Shaping a minibinder around a leucine and its neighbours

A leucine on one of the target's strands is the landmark of this site, with a small alanine-glycine loop just after it and a pair of arginines nearby. The target is a carboxypeptidase regulatory-like domain-containing protein from Fimbriiglobus ruber, possibly just one domain of it. Nothing here is measured: all structures and binding effects are computational predictions.

The target sequence is MVGLAGCGKSGPKTYPVALKLDIDGGSPSSLAGSTIEVMRENDPATRASGEIHADGTASVETLQAGVLYKGAIEGKYLVRIIPTDDDKEARRRAVQAMGTRYRRFETSGLTFQVPASGEVNLKLTAH

The 83-residue starting binder is NDLKDFEKIKKFFKKNKNGILYYKKFQRLYSLEKSGIEDEEEYKAIAQAFSLEILEELEKIDFSSRIFKRIIKRLIEIKKKLQ

Computed backbone of the complex, before any changes:
Amino acid sequence: MVGLAGCGKSGPKTYPVALKLDIDGGSPSSLAGSTIEVMRENDPATRASGEIHADGTASVETLQAGVLYKGAIEGKYLVRIIPTDDDKEARRRAVQAMGTRYRRFETSGLTFQVPASGEVNLKLTAH
Amino acid sequence: NDLKDFEKIKKFFKKNKNGILYYKKFQRLYSLEKSGIEDEEEYKAIAQAFSLEILEELEKIDFSSRIFKRIIKRLIEIKKKLQ
């Protein structure tokens, strides 16, 4: 008997990624509601993202061709933070806390490896 | 004018699985278009997140804004080129 009932496609292998952001000289609560976006080095189409919580934690997910995968595909990642647009006061706090450095992958300087053994700590410098 | 089109987009994505993620990505592209910033890498990355089926459903919405229409058409063009 031949089973042909399954989907013809399998998604990418992803690995859980738990991030913890800390702001030297500030509070990670200033980034609550903003998005951390991570981009695989030398592969700008491979991205994952997550919401930053008030304690500075974020879990990332990979959305690809309409399907959501928890975590990120294996590789070395660059990091940026996209300030929230849903609340003008929250956006102002986020922009003040991170400055301009962390808004672009090329200026951020933050990187990490997937898979990671445990929580990935990312330390942002106050400007 | 753009407020009514944003309500249409919000309503569409609210009915779709993972709609909030799509809405935030759409807001990102709208911000780029409004600012006149050309960023092909951002368009390609965001197009990767969408399925062509979702983009074609979006194209059926009667938007008044040329920015909304341009974003959707551009995403569809990129998605078709990647085939």
């Amino acid at each position: 008997m031949v089973g042909l009932a399954g989907c013809g496609k399998s998604g990418p292998k992803t690995y859980p990624v738990a991030l913890k952001l800390d702001i030297d000289g500030g509070s990670p609560s200033s980034l609550a509601g903003s998005t951390i976006e991570v981009m695989r080095e030398n592969d700008p189409a491979t991205r994952a993202s997550g919401e930053i919580h008030a304690d500075g934690t974020a879990s990332v997910e990979t959305l690809q061709a309409g399907v959501l995968y928890k975590g990120a595909i294996e590789g070395k990642y660059l990091v940026r933070i996209i300030p929230t647009d849903d609340d003008k006061e929250a956006r102002r706090r986020a922009v003040q806390a991170m400055g301009t450095r962390y808004r672009r992958f090329e200026t951020s300087g933050l990187t990490f490896q997937v898979p990671a053994s445990g929580e990935v700590n990312l330390k942002l410098t106050a400007h | 004018n753009d407020l009514k089109d944003f309500e249409k987009i919000k309503k569409f994505f609210k009915k779709n699985k993972n709609g909030i993620l799509y809405y935030k990505k759409f807001q990102r592209l709208y911000s780029l278009e409004k600012s006149g910033i050309e960023d092909e890498e951002e368009y390609k990355a965001i197009a990767q997140a969408f399925s062509l089926e979702i983009l074609e459903e979006l194209e059926k919405i009667d938007f008044s804004s040329r920015i909304f229409k341009r974003i959707i058409k551009r995403l569809i063009e990129i998605k078709k080129k990647l085939q």

The landmark is target L63, which meets binder L21 and Y22 from helix 2 and A49 from helix 3. The backbone of binder Q48 and A49 hydrogen-bonds to the target loop at A65 and G66, while binder E42 forms salt bridges with target R47 and R80. Each mutant is made from, and compared with, the best design so far, called the parent sequence.

What is the expected effect of N18D on binding? It is expected to diminish binding greatly, and the parent sequence stays. Binder N18 lies in a loop and rests against target L68, whereas the mutant cannot be placed on the target with confidence. Aspartate is close to asparagine in shape, so the likely trouble is a negative charge beside a hydrophobic residue, or the loss of the amide's hydrogen-bond donor.

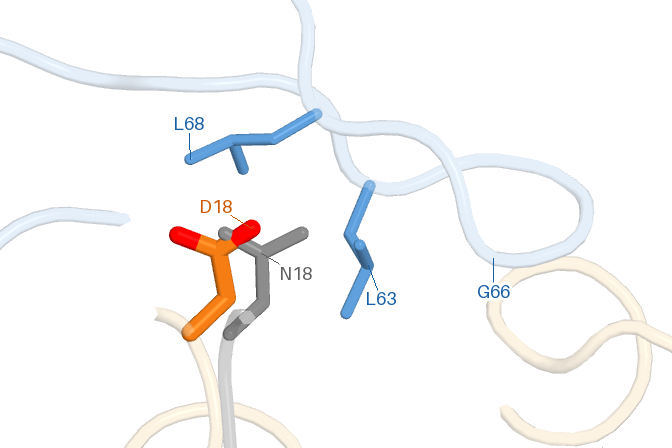
N18D near target L63, G66 and L68, with the old side chain in gray, the new one in orange and target residues in blue. Each close-up shows one of several predicted models, with close polar atoms joined by dashes; the discussion ignores those that don't recur across predictions.

Where does the Q48N mutant land relative to the parent sequence? Above it in predicted binding, so N48 is carried forward. This helix 3 residue keeps its backbone hydrogen bond to target A65 and adds a hydrogen bond to the backbone of target A45. Shortening the side chain by one carbon seems to put the amide where it can find a partner.

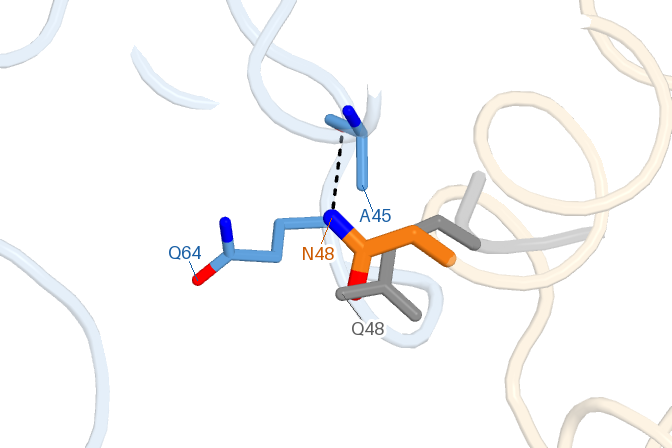
Q48N with target A45 and Q64.

Should F50D be avoided? Yes, predicted binding drops sharply. Binder F50, in the loop after helix 3, only grazes target A65 and G66, yet with aspartate no reliable complex emerges. So light a contact hardly explains the loss. The ring may instead support the binder's own structure next to the backbone hydrogen bonds.

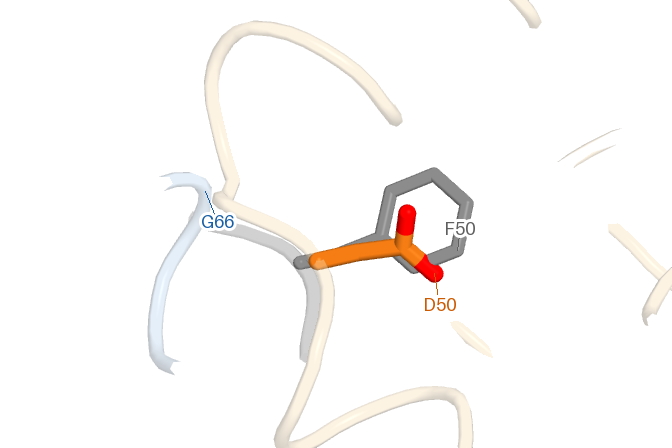
F50D with target G66.

What should E42R and A45V together do to binding? They are expected to weaken it severely. In the parent's helix 3, E42 pairs with target R47 and R80, despite lying near target E37, and A45 sits against R47. The mutant has no dependable docking position. Arginine could turn attraction into repulsion, and branched valine could crowd R47, but the two effects cannot be separated.

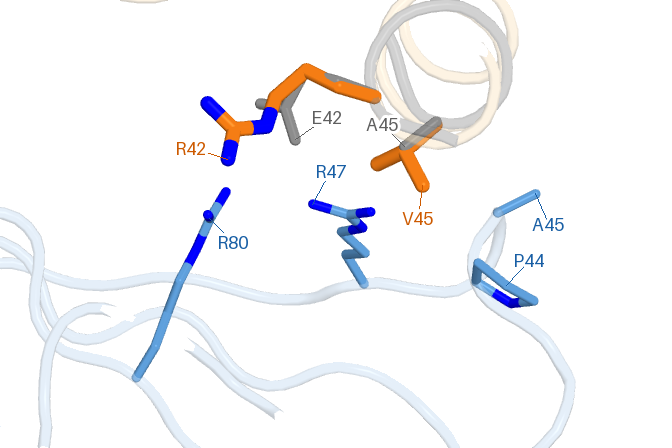
E42R and A45V laid onto the earlier design's pose, with target P44, A45, R47 and R80.

How does A49Y compare with the parent sequence? Its predicted binding falls far below. Binder A49 touches target L63 while its backbone bonds to target A65 and G66. With tyrosine, the prediction settles on no convincing arrangement, which suggests that an aromatic ring is too bulky where the two backbones come so close.

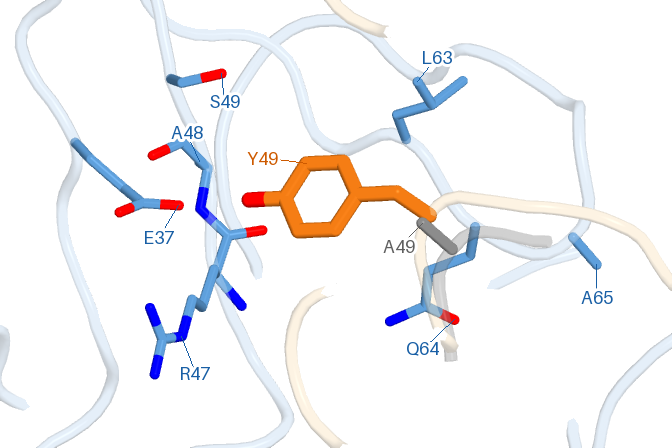
A49Y with target E37, R47, A48, S49, L63, Q64 and A65.

Is K44A a mutation to avoid? No, it boosts predicted binding and joins the parent sequence. The lysine in helix 3 has no steady target contact, and the alanine just brushes target A45. Elsewhere, binder K25 comes to rest against target L63. Alanine favors helices, and removing a positive charge may suit a site bearing arginines, though the contacts alone do not establish the cause.

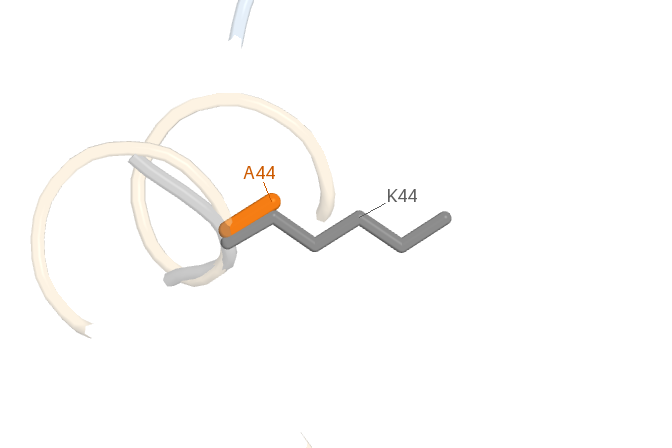
K44A, with no target residue close enough to be drawn.

What effect is expected from A45S with A49K? Much weaker binding. The parent's A45 lies against target A45 and R47, and its A49 against target L63, but the mutant's placement is uncertain. Serine is polar and less helix-friendly than alanine, while lysine brings length and positive charge near target R47. Either or both could be responsible.

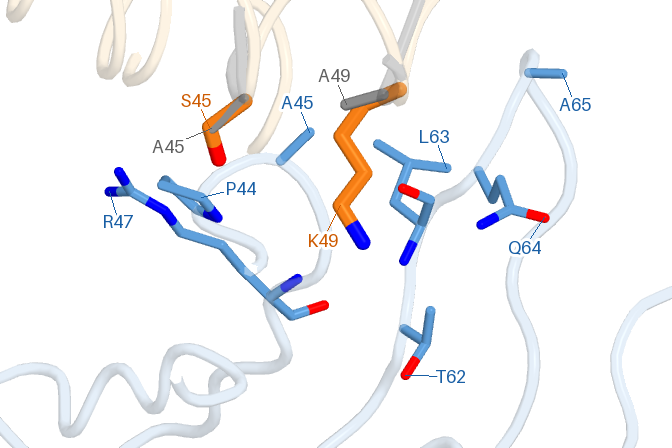
A45S and A49K laid onto the earlier design's pose, with target P44, A45, R47, T62, L63, Q64 and A65.

Where does A49M land? Far below the parent sequence in predicted binding. Methionine keeps the L63 contact and backbone bonds, and also reaches target R47. However, binder N18 trades the hydrogen bond it has in the parent, to the backbone of target G66, for contact with L68. Binder K25 leaves L63 for a salt bridge with target E37. The longer side chain appears to disturb the surrounding fit, so an added contact need not be a gain.

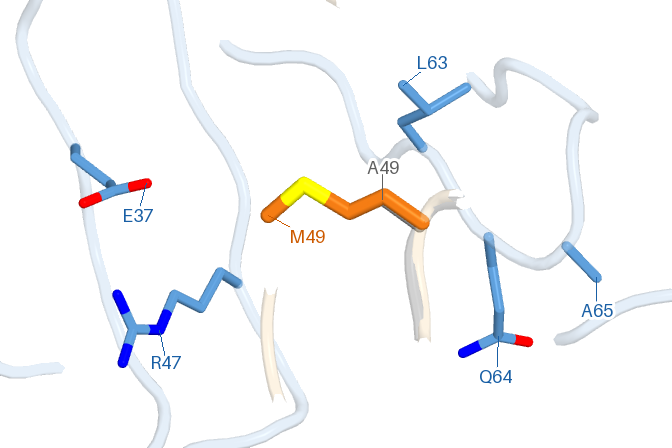
A49M with target E37, R47, L63, Q64 and A65.

Should the pair A49Q and S65A be avoided? Yes, modelled binding falls steeply. Glutamine retains the contacts of A49, but binder L21 and K25 both lose touch with target L63. Binder position 65, in a loop, has no steady target contact as either serine or alanine. Its part is not isolated, but the result fits the idea that a larger residue 49 pushes helix 2 off L63.

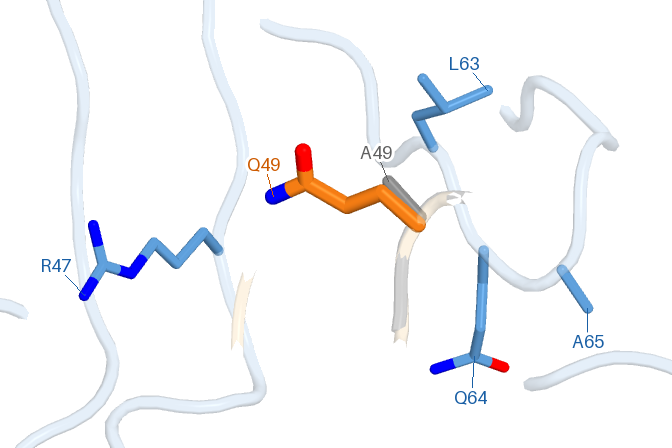
A49Q with target R47, L63, Q64 and A65.

What do Q27K and S51P together predict for binding? An enhancement, and both are carried forward. In helix 2, Q27 has no lasting target contact, whereas K27 forms a salt bridge with target D85. In the loop after helix 3, S51 only skims target A65 and G66, whereas P51 nestles against them and may stiffen the loop. Binder K25 loses its packing against L63. Both new interactions are plausible gains, and neither mutation can take sole credit.

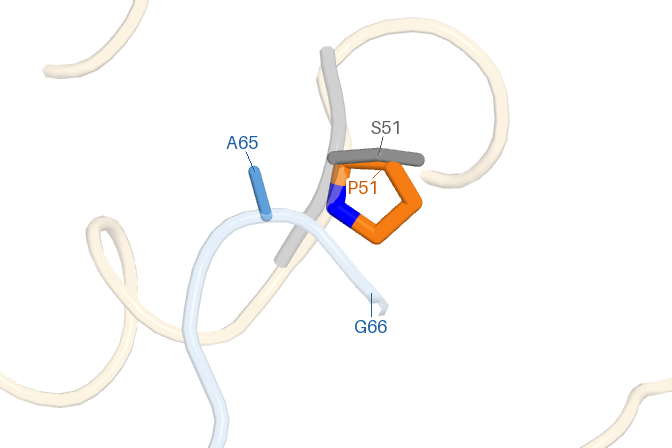
S51P with target A65 and G66.

Where does a mutant with I46V and A49M stand? Below the parent sequence in predicted binding. Binder position 46, in helix 3, makes no consistent target contact before or after. M49 again adds target R47 to the contacts of A49, binder K25 pairs with target E37, and binder E41 gains a hydrogen bond to R47 involving backbone. Crowding at 49 remains the likely cost. The drop is milder than for A49M alone, but the parent differs too, so valine cannot be credited.

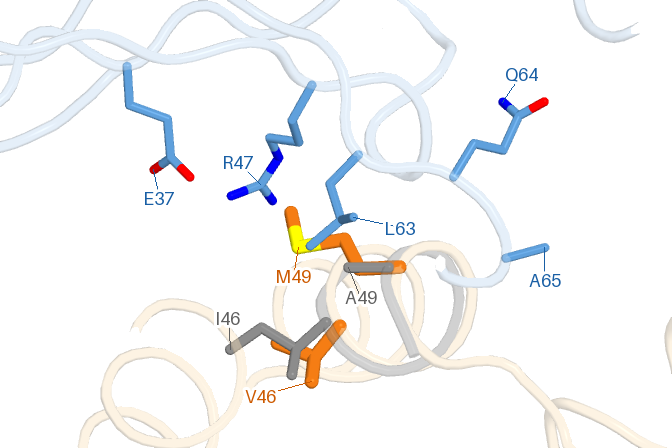
I46V and A49M with target E37, R47, L63, Q64 and A65.

Should L21K be avoided? Yes, predicted binding plunges. Binder L21 sits against both target L63 and L68, and with lysine no trustworthy bound structure is found. A charged side chain is probably a poor substitute in this cluster of leucines, where it would give up water without an obvious compensating partner.

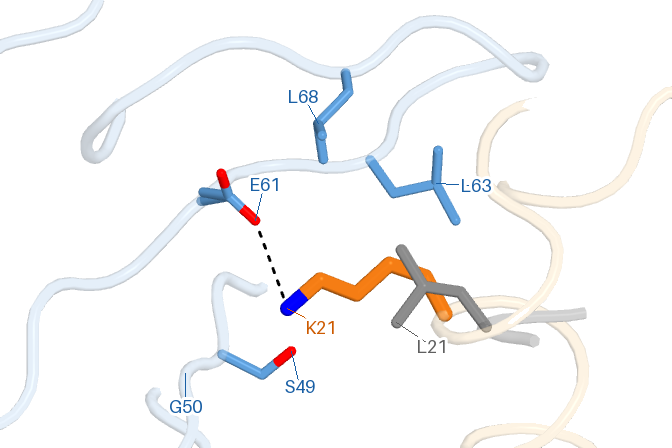
L21K with target S49, G50, E61, L63 and L68.

What is I61V expected to do to binding? Essentially nothing, so the parent sequence is kept. This binder loop position stays clear of steady target contact with either residue, and losing a methyl group seems to be tolerated.

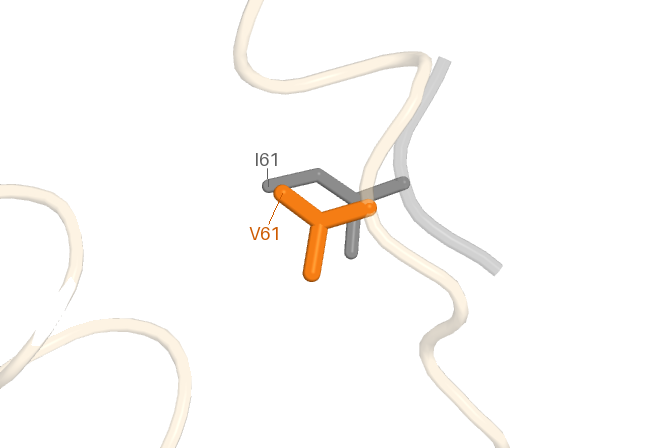
I61V, with no target residue near enough to be shown.

How does K25R rank against the parent sequence? On par in predicted binding, and it is not adopted. The helix 2 lysine lightly touches target E37 and L63, and arginine lightly touches target S49 and L63. Binder R28 is no longer close to the like charge of target R47, with no evident benefit. Either long, basic side chain seems to serve at position 25.

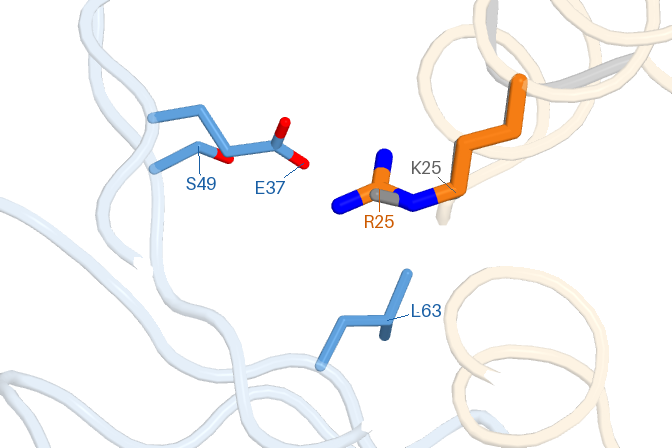
K25R with target E37, S49 and L63.

Need S31D be avoided? Not necessarily: it is predicted to be about neutral, and the parent sequence stands. The helix 2 serine has no regular target contact, while aspartate brings a negative charge near target D85. Water may screen that repulsion at the rim of the interface.

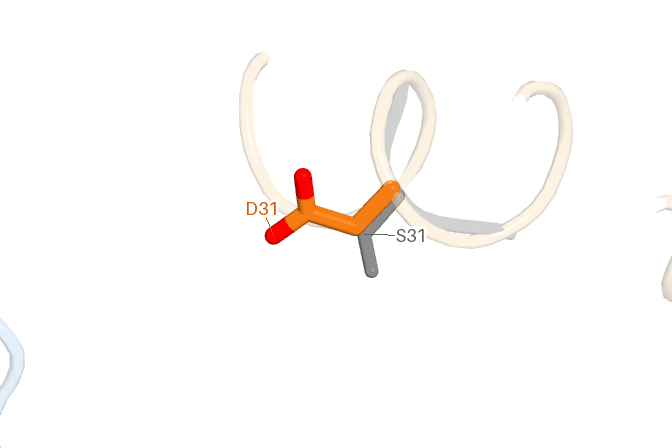
S31D, with no target residue close enough to appear.

What is the expected effect of F12V? Little change in binding, so F12 remains. Neither residue at this helix 1 position keeps contact with the target. The salt bridge from binder K27 to target D85 disappears, for no obvious reason, which hints that the bridge is dispensable.

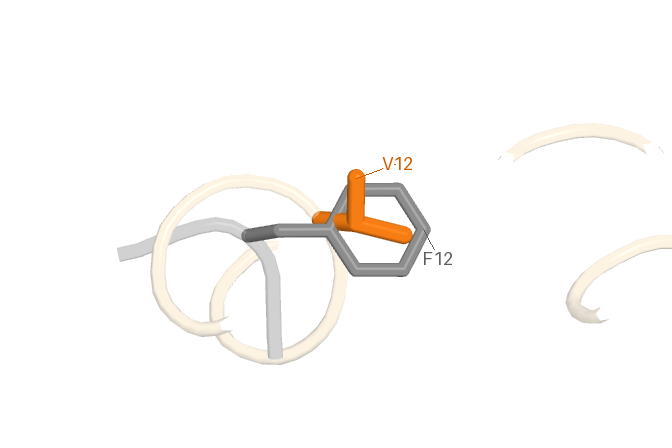
F12V, with no target residue within drawing range.

The best design overall carries Q27K, K44A, Q48N and S51P. Its modelled interface is confident, and it is predicted to bind far better than the start.

Its sequence is NDLKDFEKIKKFFKKNKNGILYYKKFKRLYSLEKSGIEDEEEYAAIANAFPLEILEELEKIDFSSRIFKRIIKRLIEIKKKLQ

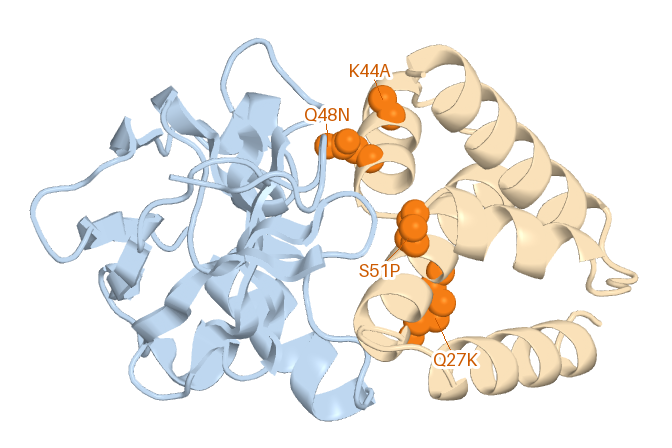
The whole final complex, with the target in pale blue, the binder in pale orange and side chains that differ from the start as orange spheres.

The predictions favor a binder that covers target L63 and L68 with hydrophobic side chains and brings its backbone right up to target A65 and G66. That means leucine at binder 21, supported by the untested Y22, and alanine at 49, where every mutant with a larger residue fares worse. Asparagine suits binder 18 and 48, reaching the backbone of target G66 and A45 respectively. Alanine is preferred to lysine at 44, and P51 with K27 is favored as a pair.

On the charged side, the predictions support keeping binder E42 opposite target R47 and R80, with a small A45 beside it, although neither is tested alone. Binder R28 also pairs with target E37 and rests on I82. The tested changes at binder 12, 25, 31 and 61 matter little. What the predictions disfavor most is bulk at 49, aspartate at 18 or 50, lysine at 21, and arginine at 42 combined with valine at 45.